# Mutating a nanobody against a Vibrio vulnificus acetyltransferase

A helix that mixes greasy and charged side chains poses an awkward chemical problem: a binder has to cover the hydrocarbon without stranding the polar groups beside it. The site on this target, a GNAT family N-acetyltransferase from Vibrio vulnificus, was such a surface, with leucine, valine and tyrosine set among glutamine, serine, glutamate and arginine. The binder was a 125-residue nanobody. All structures and binding effects here are model predictions, and experiments might show something different.

Target sequence: ERIQERQSEAGWFYIHIWLDGKLVGQLEFRSFSPEPETGYVHLVYLLPEVRGSGLSQQVQVYLESELARAGCNRAVLSVSRTNARALRFYKRNGWVYCCANPKHDETDFYQLQLRA

Starting nanobody: QVQLVESGGGSVQAGGSLRLSCAASGKTLSTFSLGWFRQAPGKEREGVAALLPLLGLTYYADSVKGRFTVSLDNAKNTVYLQMNSLKPEDTALYYCAADSALWLFSRSGDNADYWGQGTQVTVSA

The two are predicted to dock like this:
């Protein structure tokens, strides 16, 4: 009911999150990357009205669970240096600065050690 | 702040059932990741079951899948662990836990924000 996989593709997760019949979130991530045992998060988005409810933290646990089950011990993402809201969310959920993104001047990589 | 109080532990013969309860005072449990952990003497504490109430997701250790069920009663602000088909190896001190980021796979479990004091479950052959 609340977690919906939009499409099936090996190693990819295209997820919609529903509360009370309303679409409130979208996740996009994969359990593979150029680095071994490392997943990659493309999108974590929740509507503003559900932020601060504990949902974002539960979404983080879900994401970690799915990546760990797929064999990852680490996850990475890239984010704009100026996206203060996203950075606060990632840092609150244990993501740590890794390095600048050499392909895109405005973005940095952040990493997360999966608790397994 | 949140206080967690477990109850429902006891002694039962193998094959029997027990229902553990963990009542919370303070904050509403549905905003937390919730878990049950257990520790047998001389062993490390291990995760048994977890619940993400807002997402409606449950997780179970392989050793208890199909036998244990975790649930939350929002009106009573109480999380339950229904334990069926109990085995002697289920004997342990059982703890409930609540945390903003609690994860079942963490063997330490020590990082949860709130823990109950534990309730003993003893399963005789």
């Amino acid at each position: 009911e609340r977690i919906q996989e939009r499409q099936s593709e090996a190693g990819w997760f295209y997820i919609h999150i529903w509360l009370d019949g309303k679409l409130v979130g979208q996740l996009e991530f994969r359990s593979f990357s150029p680095e071994p045992e490392t997943g990659y998060v493309h999108l974590v988005y929740l509507l503003p009205e559900v932020r601060g409810s504990g949902l974002s933290q539960q979404v983080q646990v879900y994401l970690e669970s799915e990546l760990a089950r797929a064999g990852c011990n680490r996850a990475v993402l890239s984010v704009s240096r100026t996206n203060a809201r996203a950075l606060r969310f990632y840092k609150r959920n244990g993501w740590v600065y890794c390095c600048a993104n050499p392909k895109h001047d405005e973005t940095d990589f952040y990493q997360l050690q999966l608790r397994a | 702040q949140v206080q967690l109080v477990e109850s429902g532990g006891g002694s039962v013969q193998a094959g029997g059932s027990l229902r553990l309860s963990c009542a919370a005072s303070g904050k509403t449990l549905s905003t937390f990741s919730l878990g049950w952990f257990r520790q047998a003497p001389g062993k490390e504490r291990e995760g048994v079951a977890a619940l993400l109430p807002l997402l409606g997701l449950t997780y179970y250790a392989d050793s208890v899948k199909g036998r244990f069920t975790v649930s939350l009663d929002n009106a009573k602000n109480t999380v339950y662990l229904q334990m069926n088909s109990l085995k002697p190896e289920d004997t342990a001190l059982y703890y409930c836990a609540a945390d903003s980021a609690l994860w079942l796979f963490s063997r330490s479990g020590d990082n949860a924000d709130y823990w109950g004091q534990g309730t003993q479950v003893t399963v005789s052959a």

Residues are numbered sequentially along each chain, not by an antibody scheme. At the start, the nanobody's CDR2 loop lay against the target helix around Gln58 and Tyr62, CDR1 hydrogen-bonded to Gln58, and CDR3 reached the target's Arg115. Each mutant was made from the best design so far, called the baseline.

Mutant 1. W103K replaced the CDR3 tryptophan that rested against the target's Val61, Ser65 and Arg115. Relative to the baseline, it sharply lowered predicted affinity. No reliable binding pose emerged, perhaps because lysine brought a positive charge close to Arg115.

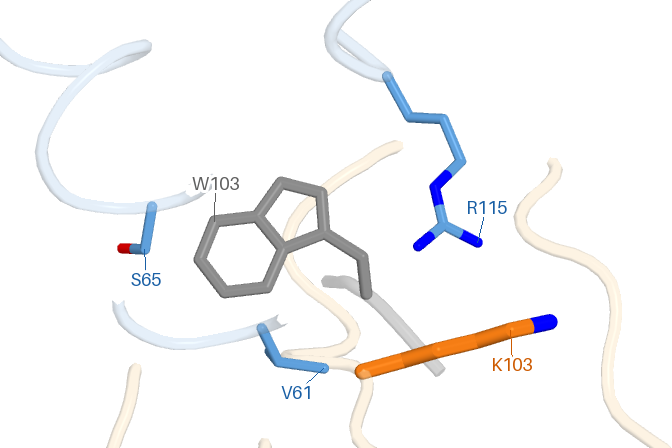
W103K with target Val61, Ser65 and Arg115; in close-ups the old side chain is gray, the new one orange and target residues blue. Each close-up shows one of several predicted models, with close polar atoms joined by dashes; some don't hold up in repeat predictions, and the text doesn't count them.

Mutant 2. W103F put a smaller ring in place of the same tryptophan. With this mutation, predicted binding stayed about where it was. Phe103 leaned on the target's Glu64 and Arg115, suggesting that the indole and its NH were dispensable. The baseline kept tryptophan.

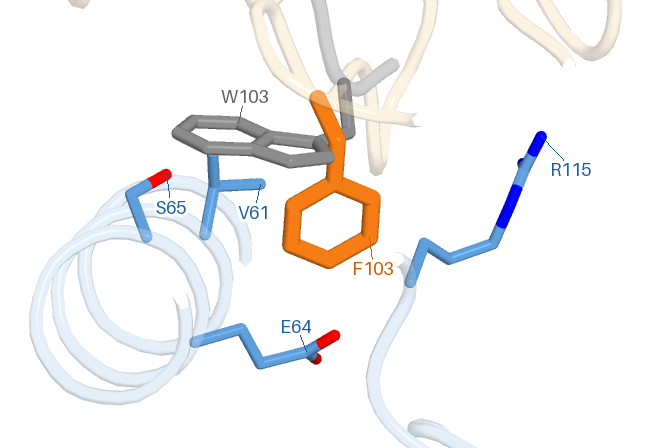
W103F with target Val61, Glu64, Ser65 and Arg115.

Mutant 3. F105E changed a CDR3 phenylalanine that only grazed the target's Ser65, Arg115 and Ala116. The modelled complex was far less tight than the baseline, and its arrangement was uncertain. Such light contacts hardly explained the loss, though the new carboxylate may have been unwelcome near the target's Glu64 and Glu66.

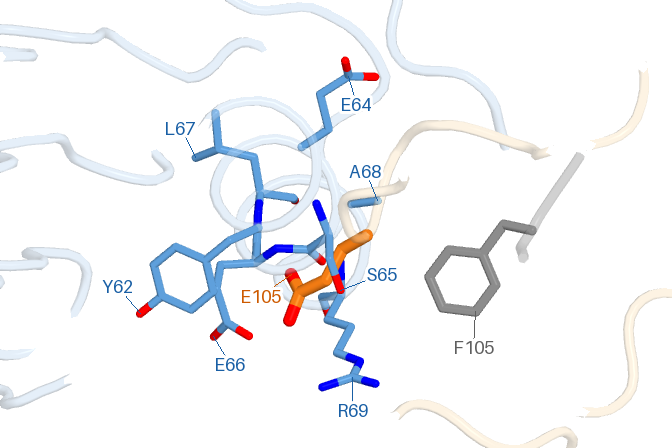
F105E with the target stretch from Glu64 to Arg69 and Tyr62.

Mutant 4. L54R altered a CDR2 leucine that lay against the target's Gly54, Leu55 and Gln58 while its backbone hydrogen-bonded to Arg2 and Gln58. The predicted effect on affinity was severely detrimental. The mutant found no convincing pose, plausibly because a long cation fitted poorly in a snug spot beside the target's Arg2.

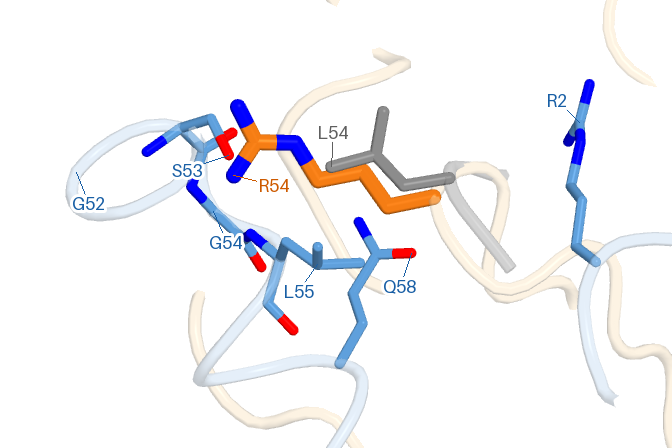
L54R with target Arg2, Gly54, Leu55 and Gln58.

Mutant 5. Y59E/W103Q replaced two aromatics: CDR2's Tyr59, which touched the target's Ser65, and Trp103, which covered Val61, Ser65 and Arg115. Predicted binding worsened greatly, leaving no trustworthy pose. Lost ring surface or an acid near the target's Glu66 could have mattered, but neither mutation could be blamed individually.

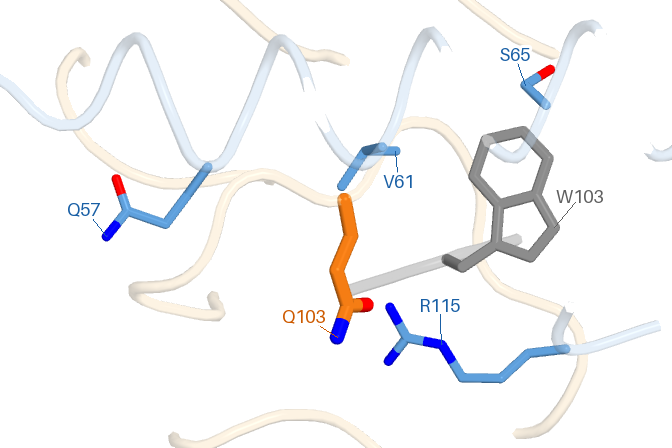
The W103Q mutation with target Gln57, Val61, Ser65 and Arg115.

Mutant 6. L52F enlarged a CDR2 leucine nestled against the target's Gln58, Val61 and Tyr62. It cut predicted affinity far below the baseline, and the nanobody could no longer be placed with confidence. Both side chains are hydrophobic, so shape was the likely problem: a rigid ring may not have fitted against the helix.

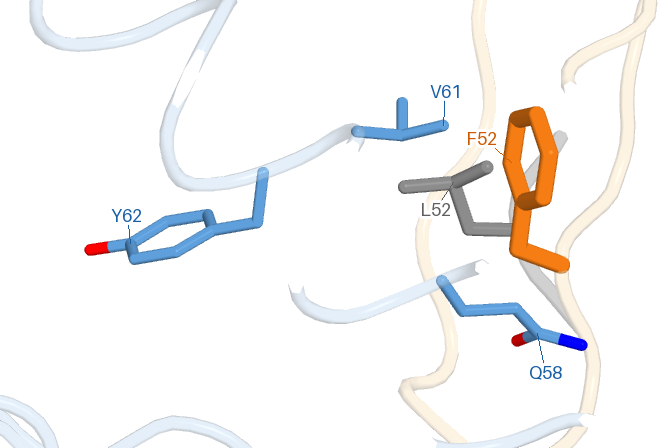
L52F with target Gln58, Val61 and Tyr62.

Mutant 7. W103Y put a phenol where tryptophan met the target's Val61, Ser65 and Arg115. Predicted binding dropped steeply, with no dependable pose. Since phenylalanine had been tolerated, the extra hydroxyl was the suspect, although no contact showed why it should cost so much.

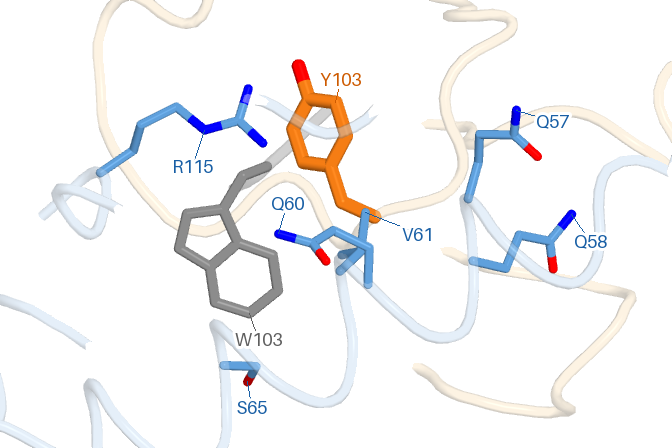
W103Y with target Gln58, Val61, Ser65 and Arg115.

Mutant 8. L57V shortened a CDR2 leucine that touched the target's Ile3 and Tyr62. The modelled complex bound more tightly, and it became the baseline. Val57 kept both contacts, the nanobody's Leu55 added the target's Ile17 and Tyr62, and its Tyr59 gained a hydrogen bond to Glu66, while Trp103 lost Val61 and Ser65. The smaller side chain may have let CDR2 settle closer.

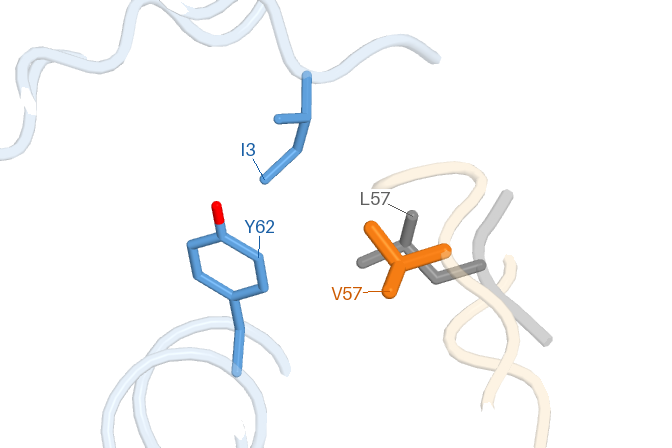
L57V with target Ile3 and Tyr62.

Mutant 9. P53V replaced a CDR2 proline that now only brushed the target's Gln58. The expected effect on affinity was detrimental. Val53 made backbone hydrogen bonds to the target's Arg2 and Gln58, and Trp103 regained Val61 and Ser65, but the nanobody's Ser30 lost its backbone bond to Gln58. Proline's rigidity may have been worth more than the added contacts.

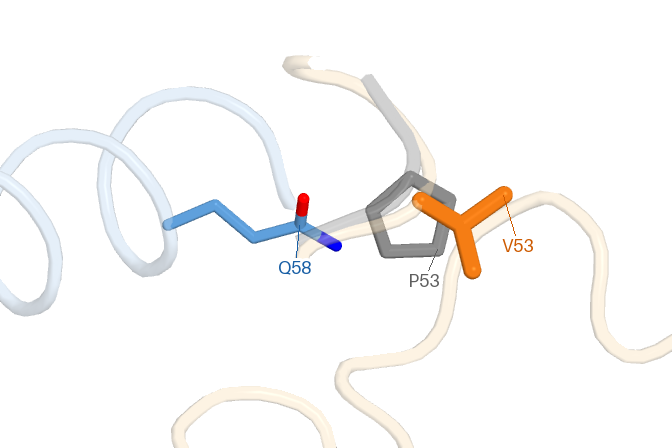
P53V with target Gln58.

Mutant 10. Y59R replaced the tyrosine that now lay along the target's Ser65, Glu66 and Arg69 and hydrogen-bonded to Glu66. Predicted binding held roughly steady. Arg59 formed a salt bridge with Glu66 but also approached the target's Arg69, so attraction and repulsion may have cancelled. Tyrosine stayed.

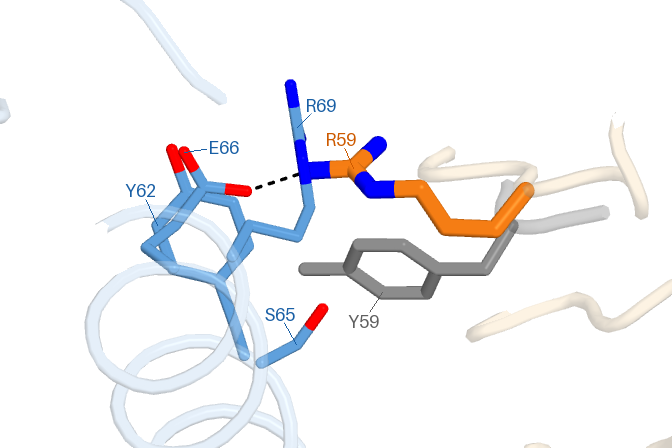
Y59R with target Tyr62, Ser65, Glu66 and Arg69.

Mutant 11. L55F enlarged the nanobody's Leu55, which was surrounded by the target's Ile3, Ile17, Leu55, Gln58, Val59 and Tyr62. Against the baseline, it greatly reduced predicted affinity. No credible pose remained. Leucine probably filled this largely hydrophobic pocket already, leaving little room for a ring.

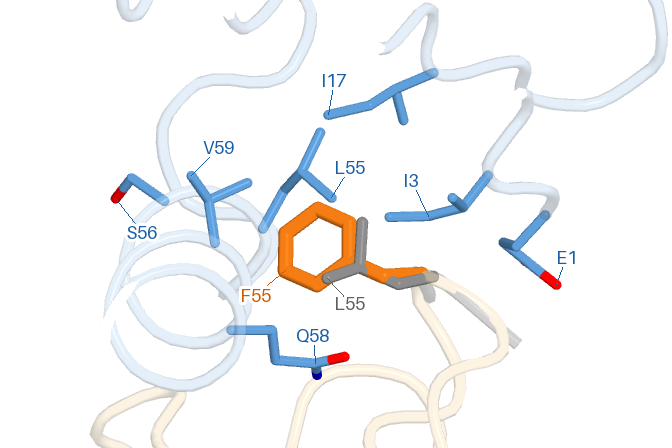
L55F with target Ile3, Ile17, Leu55, Gln58 and Val59.

Mutant 12. R107P changed a CDR3 arginine that made only glancing contact with the target's Arg115. Predicted binding fell a long way, and the pose became unreliable. That faint contact did not account for the loss. Proline restricts the backbone and removes an NH, so it may have distorted the loop.

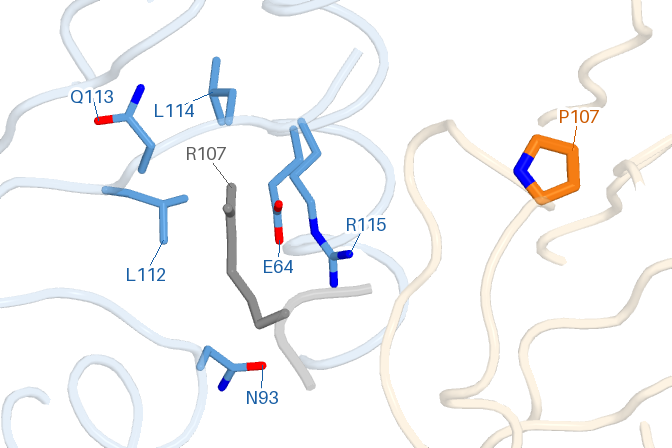
R107P with target Gln113, Leu114 and Arg115.

Mutant 13. D110G removed the side chain of a CDR3 aspartate that skimmed the target's Arg115. The complex was predicted to bind more tightly, and the mutation was carried forward. Gly110 had no consistent target contact, but Trp103 regained Ser65. The benefit was probably indirect, perhaps because glycine let CDR3 adopt a more comfortable shape.

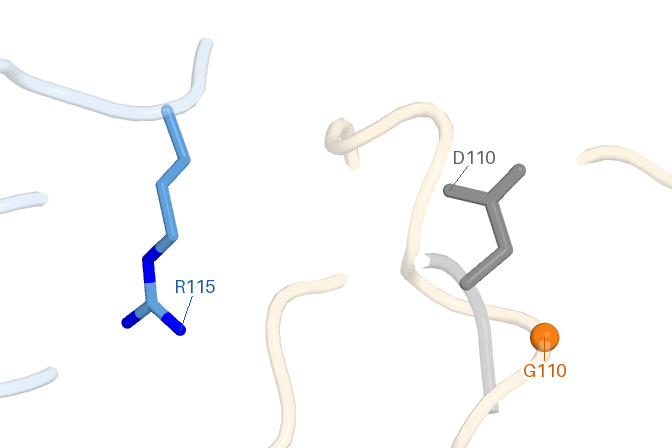
D110G with target Arg115.

Mutant 14. W103D put a short acid in place of the tryptophan, which by now touched the target's Glu64, Ser65 and Arg115. The predicted effect was strongly detrimental, with no well-defined pose. Repulsion from Glu64 may have outweighed any attraction to Arg115.

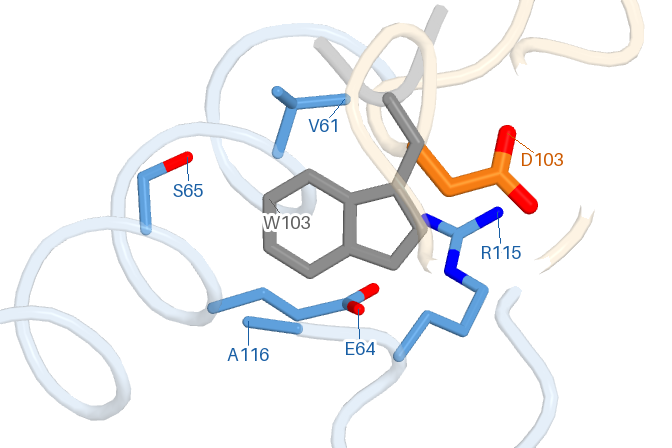
W103D with target Val61, Glu64, Ser65 and Arg115.

Mutant 15. F32D/W103S changed CDR1's Phe32, whose backbone hydrogen-bonded to the target's Gln58, along with the tryptophan against Glu64, Ser65 and Arg115. Predicted binding improved, and the pair entered the baseline. Asp32 kept the backbone bond and Ser103 hydrogen-bonded to the target's Ser65, although the nanobody's Ser30 lost its bond to Gln58. A small neutral hydroxyl may have suited this polar patch, but neither mutation was tested alone, so the credit could not be divided.

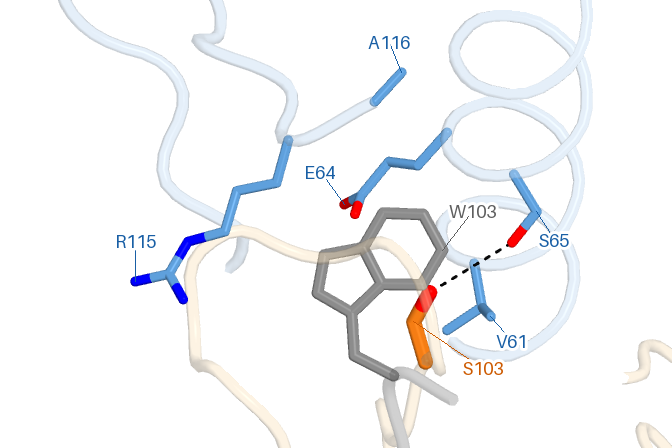
The W103S mutation with target Val61, Glu64, Ser65 and Arg115.

Mutant 16. R107N revisited the CDR3 arginine, now in light contact with the target's Gln113, Leu114 and Arg115. It left predicted affinity far below the baseline, without a believable pose. Proline's backbone constraint could not explain this second loss, so the arginine itself seemed to matter, possibly by supporting the loop. Its target contacts offered no clear answer.

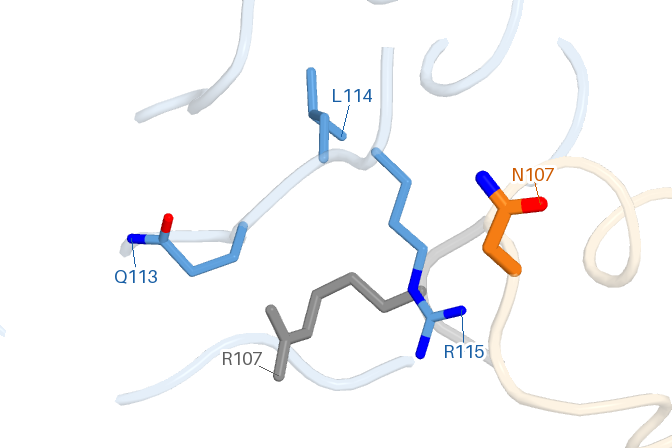
R107N with target Gln113, Leu114 and Arg115.

Mutant 17. S100R lengthened a CDR3 serine that sat against the target's Gln57. Predicted binding stayed essentially put. Arg100 only brushed the target's Gln57 and Val61, and probably pointed mostly into solvent. Serine was retained.

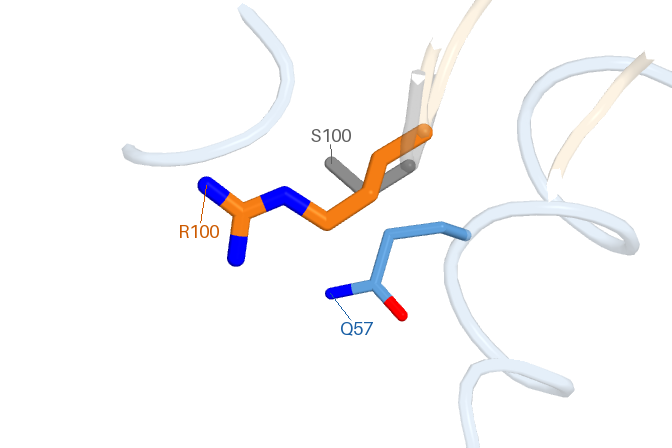
S100R with target Gln57.

Mutant 18. S103E replaced the serine that hydrogen-bonded to the target's Ser65. The modelled complex was much less tight than the baseline and had no reliable pose. As with aspartate, a negative charge near the target's Glu64 was a likely cause, perhaps compounded by loss of the hydrogen bond.

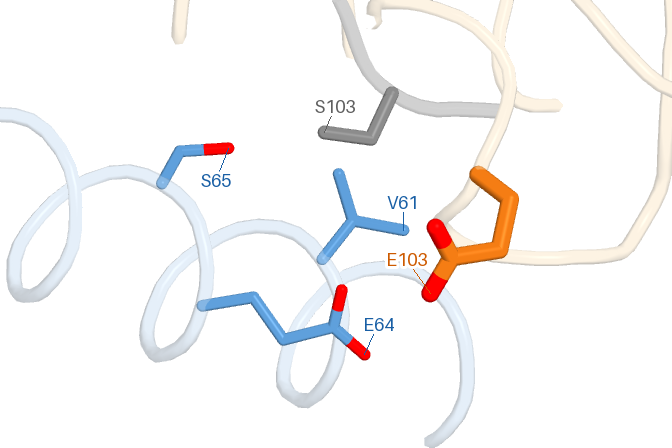
S103E with target Val61, Glu64 and Ser65.

The best design overall was mutant 15, carrying F32D/L57V/W103S/D110G. Its predicted binding was far better than the starting nanobody's, and its interface was modelled with confidence.

Final nanobody: QVQLVESGGGSVQAGGSLRLSCAASGKTLSTDSLGWFRQAPGKEREGVAALLPLLGVTYYADSVKGRFTVSLDNAKNTVYLQMNSLKPEDTALYYCAADSALSLFSRSGGNADYWGQGTQVTVSA

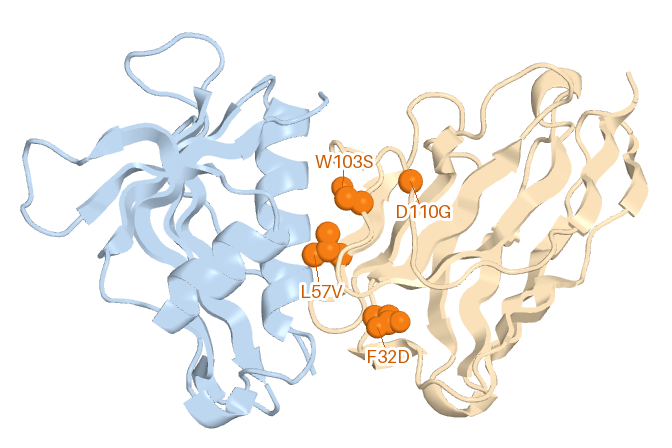
The final complex, with the target pale blue, the nanobody pale orange and side chains that differ from the start as orange spheres.

The predictions favored a binder that met the target helix with compact aliphatic side chains from CDR2. The nanobody's Leu52 covered the target's Gln58, Val61 and Tyr62, its Leu54 lay at the start of the helix, and its Leu55 filled the pocket by Ile17, Val59 and Tyr62. At binder position 57, valine was preferred to leucine. Backbone hydrogen bonds from the nanobody's Thr31, Asp32 and Leu54 converged on the target's Gln58, and proline was favored over valine at binder position 53.

Farther along the helix, the predictions favored a partner for the target's Glu66 at binder position 59, either tyrosine or arginine, and a phenylalanine at 105 against Ser65, Ala68 and Arg69. Binder position 103 accepted tryptophan or phenylalanine, or serine in combination with Asp32. Arginine at 107 and glycine at 110 were preferred despite little direct contact, while position 100 took serine or arginine equally well.

The changes to avoid, by these predictions, were phenylalanine at binder positions 52 and 55, arginine at 54, a charge or tyrosine at 103, glutamate at 105, and proline or asparagine at 107.